Review of a minibinder against a fungal methyltransferase DNA-binding domain protein

The target was a Pezizomycotina protein containing a methylated-DNA-[protein]-cysteine S-methyltransferase DNA-binding domain: MPEQSDEAAWWFQAVYSAIQQVPHGKVTSYGHIAKLLGYPKRARQVGVCLKHLPSYDASQPDQYSFHDQNVPWQRIINSKGGISARGDNGLAASRQVQRLRDEGVQVTDARGIEEAHVDLGSYGWFPSRLPNDSDDELSDAEIKSEESA

The starting design was a 71-residue minibinder: QDYLERFKEIFEAQVDPAKMDLDELFEKIEAKGKAFIEQLAEEQGEPMSEEEKDEMLDDLLVKMHDAWIAQ

Computed backbone of the complex, before any changes:
Amino acid sequence: MPEQSDEAAWWFQAVYSAIQQVPHGKVTSYGHIAKLLGYPKRARQVGVCLKHLPSYDASQPDQYSFHDQNVPWQRIINSKGGISARGDNGLAASRQVQRLRDEGVQVTDARGIEEAHVDLGSYGWFPSRLPNDSDDELSDAEIKSEESA
Amino acid sequence: QDYLERFKEIFEAQVDPAKMDLDELFEKIEAKGKAFIEQLAEEQGEPMSEEEKDEMLDDLLVKMHDAWIAQ
Repeated sequence: MPEQSDEAAWWFQAVYSAIQQVPHGKVTSYGHIAKLLGYPKRARQVGVCLKHLPSYDASQPDQYSFHDQNVPWQRIINSKGGISARGDNGLAASRQVQRLRDEGVQVTDARGIEEAHVDLGSYGWFPSRLPNDSDDELSDAEIKSEESA
Repeated sequence: QDYLERFKEIFEAQVDPAKMDLDELFEKIEAKGKAFIEQLAEEQGEPMSEEEKDEMLDDLLVKMHDAWIAQ
């Protein structure tokens, strides 16, 4: 399992890092994160990463590089603007709704937490590339563009 | 409860998870997991909603990741 474990470790870090780039007050989908990372078929695997996101432990602040206080997990919703109530009778969904509202994102939940919805037209963030991919790596296109100017 | 061990055994009898790349592994877990969940639904004699099947599939993916990939 060593090659798979190394790739899986990379995947977790890539997903958390990508989610950190979603702007405050915006949302995107699991599938779009997967697409941005070059693996458009891995929408569910983004969800796996979020289910594994550790809680911040103030007594051990350096225990995890990524945790629920530095990864804005609340900004990830389904492609129809819906907030999933799966896995805990809606407790995680209620926390997600509250975090989004604290950011100024309107969340419609008049029919209950399992019907919680965000207007993707107003709050959606669906870029073609991650912001840090433009800045962190010297791509052939970036190198050629800089040389041309 | 022990459906995780049962799925793992069924999966490993058909394919070797160590011999496929991560994308192929994810795709096979999803495909075989869906078939397995349909089988469990038949065995319990009561229909499962699509929401319940989807939740069980997500649980399988998390647990198989832990069993085959994270360890």

The site was largely helical. On the target, Gln4, Ser5, Glu7, Ala8 and Phe12 lay beside a basic stretch containing Lys41, Arg42 and Arg44, followed by Gln45, Val48, Lys51 and His52. The binder faced it with helices 2 and 3 and the loop before helix 2. All structures and outcomes here were computed, not measured. Each trial was made from the incumbent, the best design up to that point, and compared with it.

In the first trial, the Glu30Asp substitution reduced predicted affinity. Glu30, on binder helix 2, had formed a salt bridge with target Arg44, and the variant could not be placed on the target with confidence. Aspartate kept the charge but was a methylene shorter, so reach may have mattered. The starting design stayed.

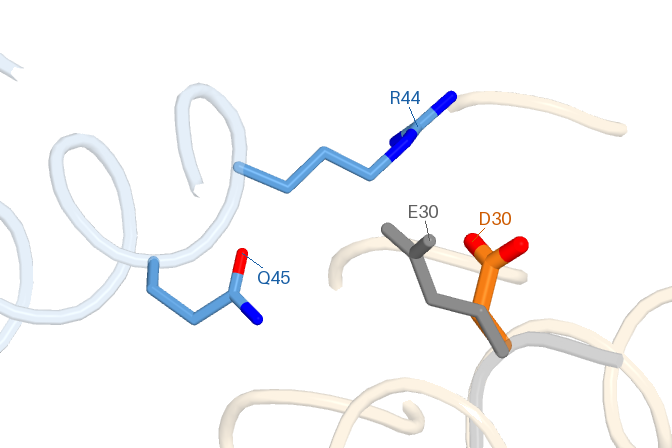
Glu30Asp near target Arg44 and Gln45, with the old side chain in gray, the new one in orange and target residues in blue. Here and below, any dashes link polar atoms that lie close in one sampled model; the description keeps to bonds found in a majority of the models.

For Glu30Asp/Glu51Lys/Val62Ser, the computation gave weaker binding, again without a reliable pose. On binder helix 3, Glu51 had made no consistent contact, while Val62 had rested against target Val48 and Lys51. Since Glu30Asp had been unfavorable alone, this discarded variant said little about the other two mutations.

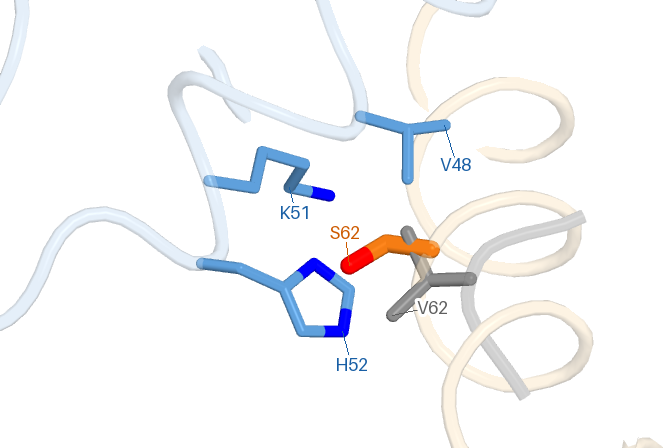
Val62Ser with target Val48, Lys51 and His52.

Asp66Pro was predicted to make the binder bind worse and was dropped. Asp66, late in helix 3, had hydrogen-bonded to target His52, and the variant's position was uncertain. Proline could not supply that side-chain bond and probably disturbed the helix as well.

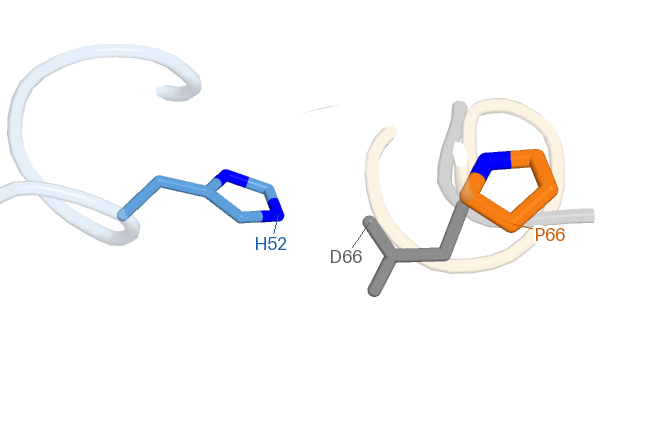
Asp66Pro near target His52, with the variant laid onto the earlier design's pose.

With Asp23Ser/Phe26Asp/Glu27Leu/Glu55Asp, the modelled binder gripped the target less well, and no dependable complex emerged. Binder Asp23 and Glu27 had paired with target Arg42 and Lys41, Phe26 had lain against target Arg42 and Gln45, and Glu55 against target Arg86. Helix 2 gave up charges and an aromatic ring together, so no single mutation could be blamed. None was kept.

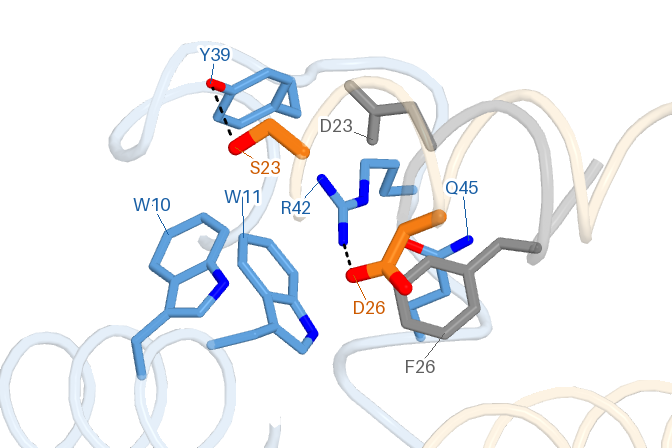
Phe26Asp and Asp23Ser with target Trp10, Trp11, Tyr39, Arg42 and Gln45.

After Asp23His, the binder was expected to bind more loosely. Asp23 had touched target Tyr39 besides pairing with target Arg42, and the histidine variant had no trustworthy pose. Losing a negative charge beside the arginine was a plausible cause. Asp23 remained.

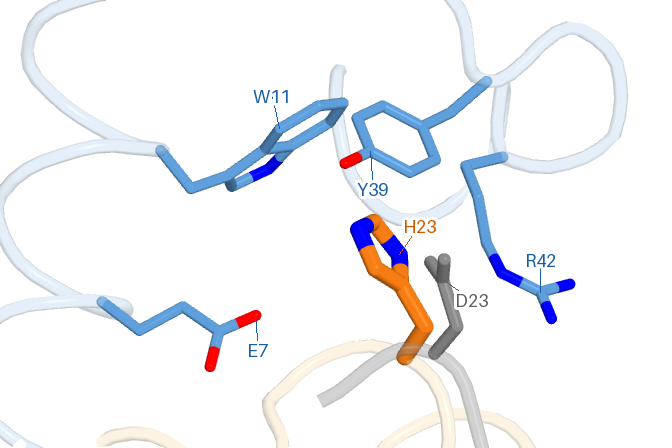
Asp23His with target Glu7, Trp11, Tyr39 and Arg42.

The Met20Leu/Leu22Phe/His65Val substitutions enhanced predicted affinity and gave a new incumbent. Leu22, on helix 2, had contacted target Glu7 and Ala8, whereas Phe22 reached Glu7, Trp11, Arg42 and Gln45. Leu20 only grazed target Gln4, to which Met20 had made a backbone hydrogen bond, and Val65 only brushed target Val48 and His52, where His65 had sat against Phe12 and Val48.

Elsewhere, binder Phe26 traded target Arg42 for Val48 and binder Trp68 met target Gln4, while the Pro17 bond to target Gln4 and the Glu27 bridge to target Lys41 disappeared. The broader aromatic contact at position 22 was an appealing explanation, but it was not tested alone.

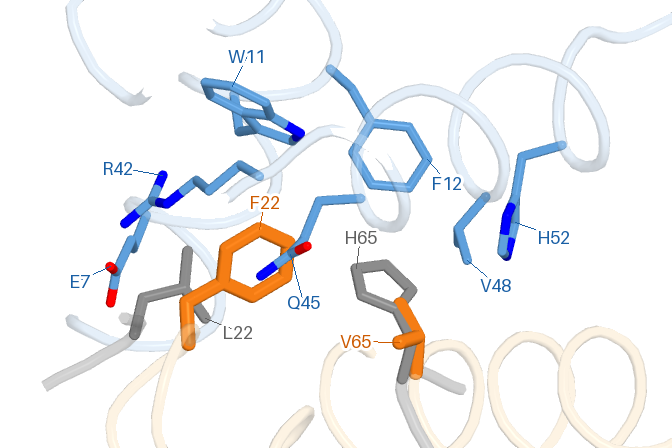
Leu22Phe and His65Val with target Glu7, Trp11, Phe12, Arg42, Gln45, Val48 and His52.

Val62Ser, now on its own, gave tighter computed binding and was carried forward. In the incumbent, Val62 had contacted target Lys51 and His52, and serine retained only Lys51. The contacts did not explain the gain, though a smaller side chain may have let helix 3 settle more comfortably.

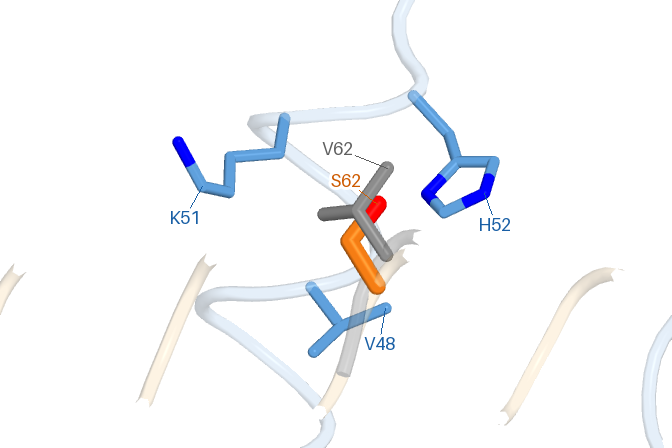
Val62Ser beside target Val48, Lys51 and His52.

Phe26Met made the binder bind far worse in the prediction and was rejected. Phe26 had spanned target Arg44, Gln45 and Val48, and with methionine the binder's placement became uncertain. A flexible chain, though hydrophobic, apparently could not replace the broad, rigid ring.

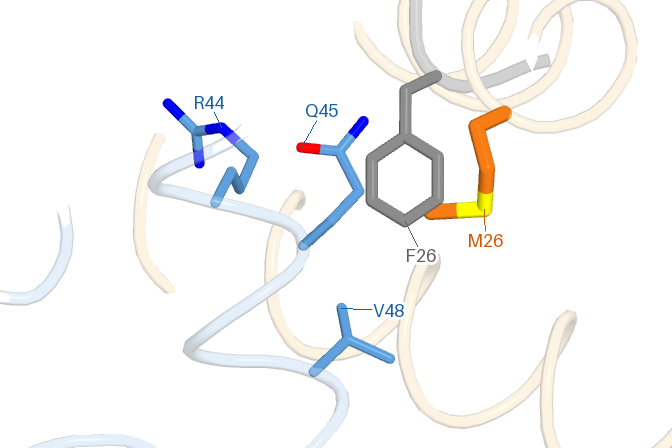
Phe26Met with target Arg44, Gln45 and Val48.

With Pro17Leu, the binder was predicted to grip the target better, and it became the incumbent. Pro17, in the loop, had been only marginally in touch with target Gln4, whereas Leu17 made a backbone hydrogen bond to it. Because that bond used the main chain, the benefit may have come from how leucine arranged the loop.

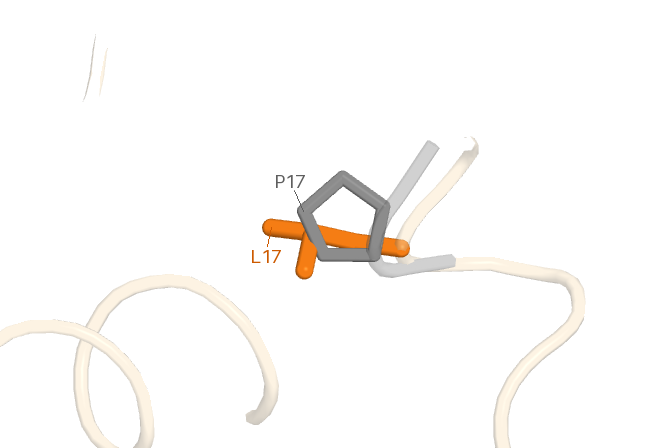
Pro17Leu, with no target residue close enough to be drawn.

After Leu57Asp, the modelled binder bound more loosely, so leucine stayed. Leu57, on helix 3, had just brushed target Arg44, and aspartate formed a salt bridge with it. Binder Leu61 also gained target Val48, but Glu30 and Asp54 lost their bridges to that arginine, and Glu55 left target Arg86. The added acid seemed to compete for an arginine that already had partners.

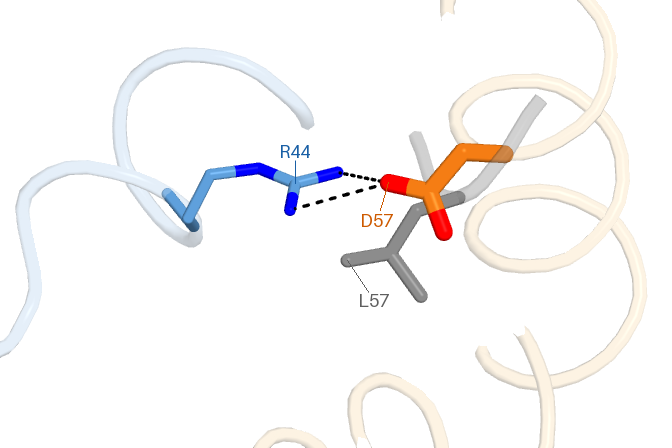
Leu57Asp with target Arg44.

The Leu17Gln substitution sharply reduced predicted affinity and was not kept. The backbone hydrogen bond to target Gln4 faded to a glancing contact, although binder Leu57 moved against target Arg44. Glutamine has the same backbone as leucine, which suggested that the hydrophobic side chain had helped hold the loop in position.

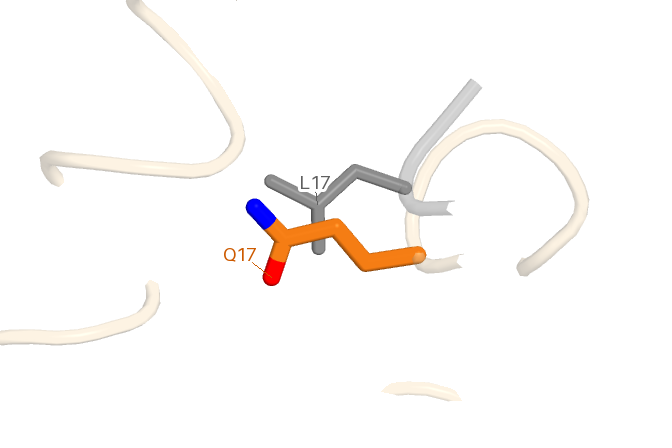
Leu17Gln, with no target residue near enough to appear.

Computed binding was weaker for Phe26His. Of the target residues under Phe26, histidine kept Gln45 and lost Arg44 and Val48. New contacts from binder Leu57 to target Arg44 and binder Leu61 to target Val48 did not compensate. The smaller, more polar ring probably covered this surface too poorly, and Phe26 was retained.

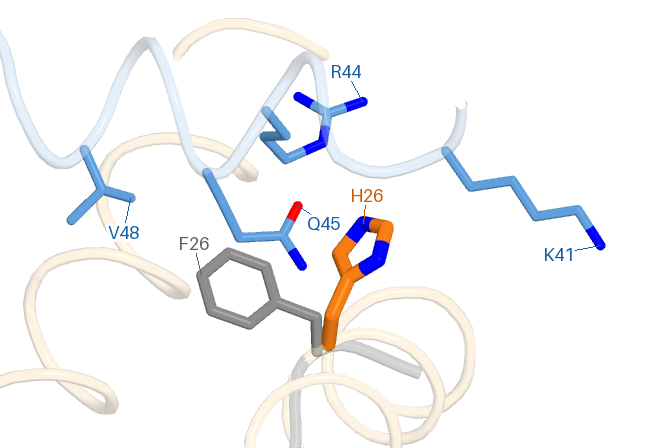
Phe26His with target Lys41, Arg44, Gln45 and Val48.

Asp66Met was expected to make the binder bind worse and was set aside. Methionine still lay against target His52 but lacked the hydrogen bond of aspartate. Since methionine suits helices, this result and the earlier proline together pointed to a need for a polar partner there.

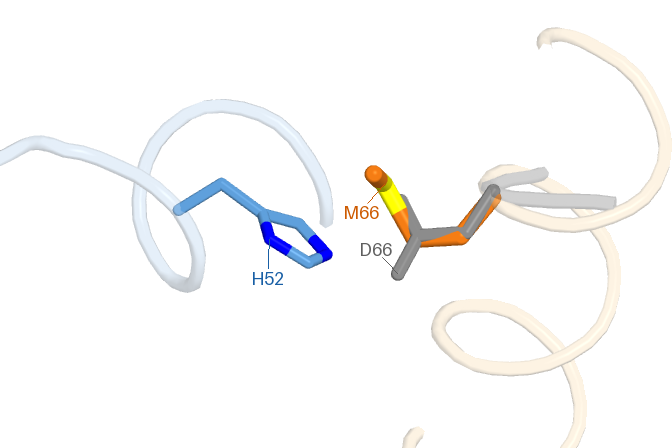
Asp66Met with target His52.

With Ile69Ala, the modelled binder held the target better and took over as incumbent. Ile69, near the end of helix 3, had pressed on target Ser5 and Ala8, while alanine only skimmed these and Gln4. Binder Asp54 gained a backbone hydrogen bond to target Arg44, Leu57 settled against that arginine, and Ser62 hydrogen-bonded to target His52, although Phe22 lost target Glu7. Removing bulk at the tip may have let the rest of the helix seat better.

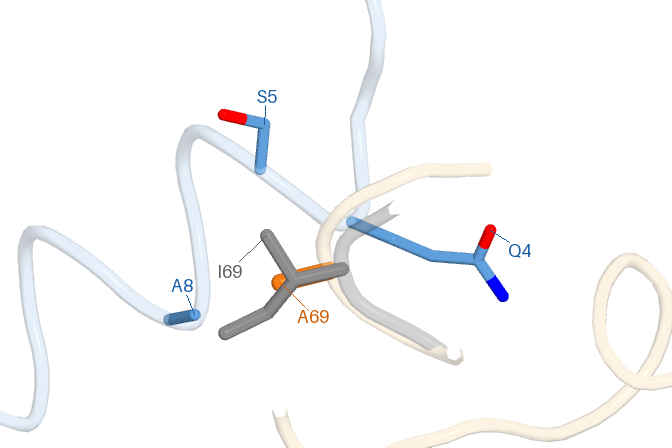
Ile69Ala with target Gln4, Ser5 and Ala8.

After Tyr3Trp/Glu51Lys/Glu55Ala/Leu61Ala, the binder was predicted to bind more tightly, and all four were adopted. Binder Glu51 had hovered near target Ala85 and Arg86, whereas the new lysine hydrogen-bonded to the backbone of target Glu114. Ala55 stayed against target Arg86 but gave up the salt bridge from Glu55 to target Lys51. Ala61 made only light contact with target Arg44 and Val48, where Leu61 had leaned on the arginine.

Binder Glu30 now lay along target Arg44, and Asp54 lost its backbone bond to it. Neither residue at position 3, on helix 1, touched the target consistently. The lysine's long reach to a backbone carbonyl may have helped, but the individual contributions were not separated.

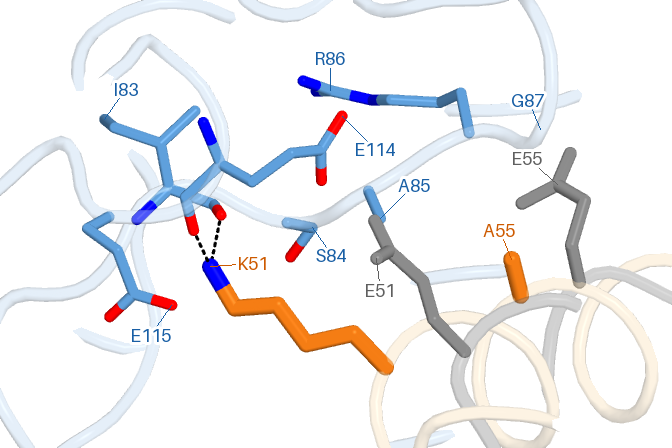
Binder Glu51Lys and Glu55Ala near target Ile83, Ala85, Arg86, Glu114 and Glu115.

The binder substitutions Gln44Leu/Leu57Ile/Ser62Ala/Gln71Asn were about neutral for predicted affinity, and the incumbent stood. Binder position 44 had no stable contact either way. Ile57 lay against target Arg44 and Ala62 against target Lys51, as their predecessors had. Terminal Asn71 still grazed target Gln4 but no longer Met1. Barring effects that cancelled, position 57 accepted another aliphatic residue, and position 62 needed small size more than a hydroxyl.

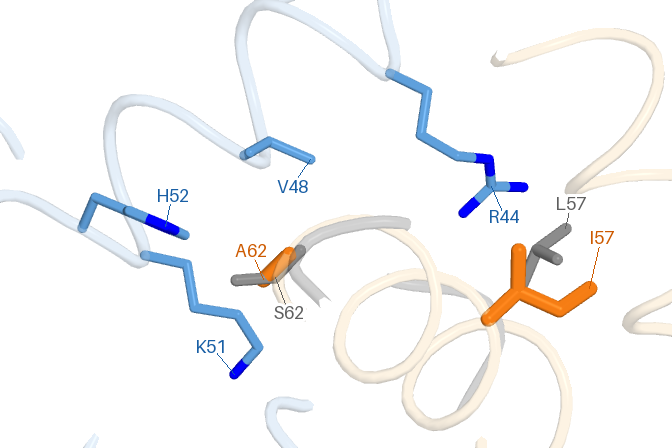
Ser62Ala and Leu57Ile with target Arg44, Val48, Lys51 and His52.

The computation gave much weaker binding for Leu20His/Phe22Leu/Asp23Gly/Asp58Glu, with no credible pose. In the incumbent, Leu20 had a backbone hydrogen bond to target Gln4, Phe22 covered target Trp11, Arg42 and Gln45, and Asp23 and Asp58 paired with target Arg42 and Arg44 respectively. The loss could not be assigned among so many altered anchors, and the set was discarded.

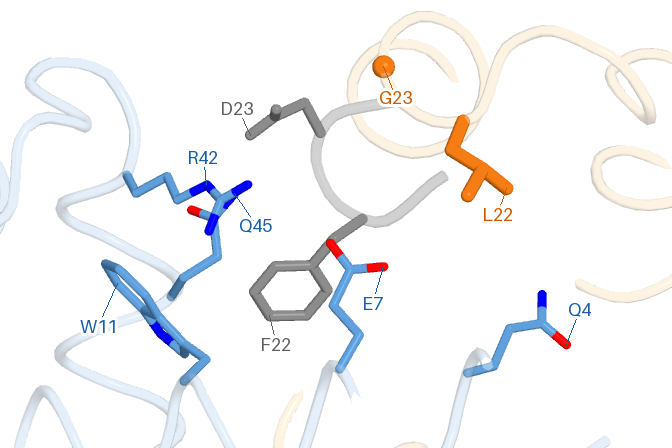
Phe22Leu and Asp23Gly near target Gln4, Glu7, Trp11, Arg42 and Gln45, with the variant laid onto the earlier design's pose.

Phe26Leu made the modelled binder bind far worse and was dropped. Leucine contacted target Arg42 and Gln45 but missed Arg44 and Val48, which the ring had covered. As with methionine, hydrophobicity alone seemed insufficient without the size and flat shape of phenylalanine.

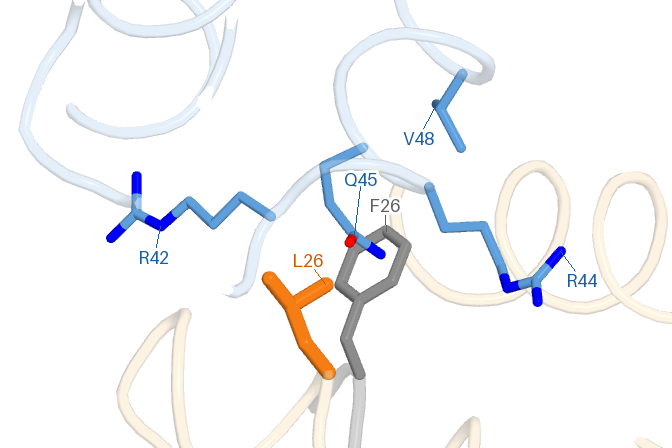
Phe26Leu with target Arg42, Arg44, Gln45 and Val48.

With Ala69His, the predicted grip was much worse, so alanine stayed. Ala69 had lightly touched target Met1, Gln4, Ser5 and Ala8. Histidine pushed against target Ala8 and Phe12, while binder Val65 lost target Phe12 and Trp68 lost target Glu7. Like isoleucine, it probably took up room at the expense of better contacts elsewhere.

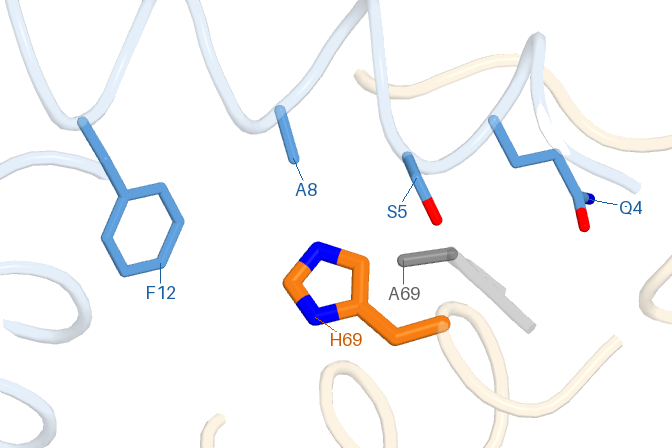
Ala69His with target Gln4, Ser5, Ala8 and Phe12.

The best design carried Tyr3Trp/Pro17Leu/Met20Leu/Leu22Phe/Glu51Lys/Glu55Ala/Leu61Ala/Val62Ser/His65Val/Ile69Ala. Its predicted binding was far better than that of the start, with a confidently modelled interface: QDWLERFKEIFEAQVDLAKLDFDELFEKIEAKGKAFIEQLAEEQGEPMSEKEKDAMLDDLASKMVDAWAAQ

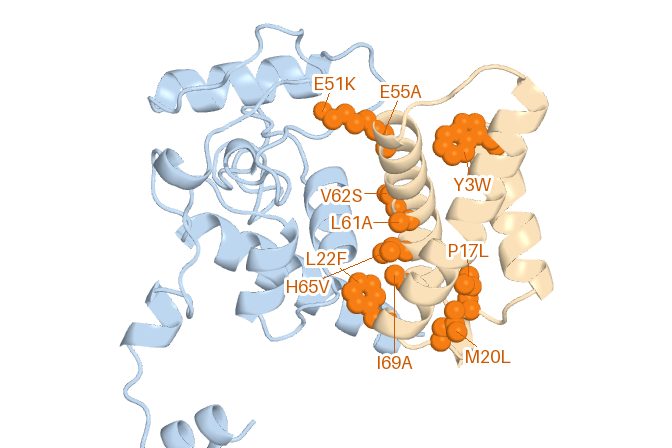
The whole final complex, with the target in pale blue, the binder in pale orange and side chains that differ from the start as orange spheres.

For this target, the predictions favored an aromatic core edged with acids. Binder Phe26, over target Arg44, Gln45 and Val48, outperformed methionine, histidine and leucine. Phe22 lay beside it on target Trp11, Arg42 and Gln45, though its support came only from combined mutations. Binder Asp23 paired with target Arg42, and Glu30, Asp54 and Asp58 with target Arg44, with an aliphatic residue at position 57 alongside. Binder Asp59 paired with target Lys51, and binder Lys51 reached the backbone of target Glu114.

At the other end, the predictions favored leucine at binder position 17, whose backbone joined that of Leu20 in bonding to target Gln4. They also favored a small residue at 62, aspartate at 66 facing target His52, and alanine at 69, with Val65 on target Phe12 and Val48 and Trp68 on target Gln4 and Glu7. They argued against shortening Glu30, removing the charge at 23, crowding another acid around target Arg44, putting glutamine at 17 or proline or methionine at 66, and adding bulk at 69.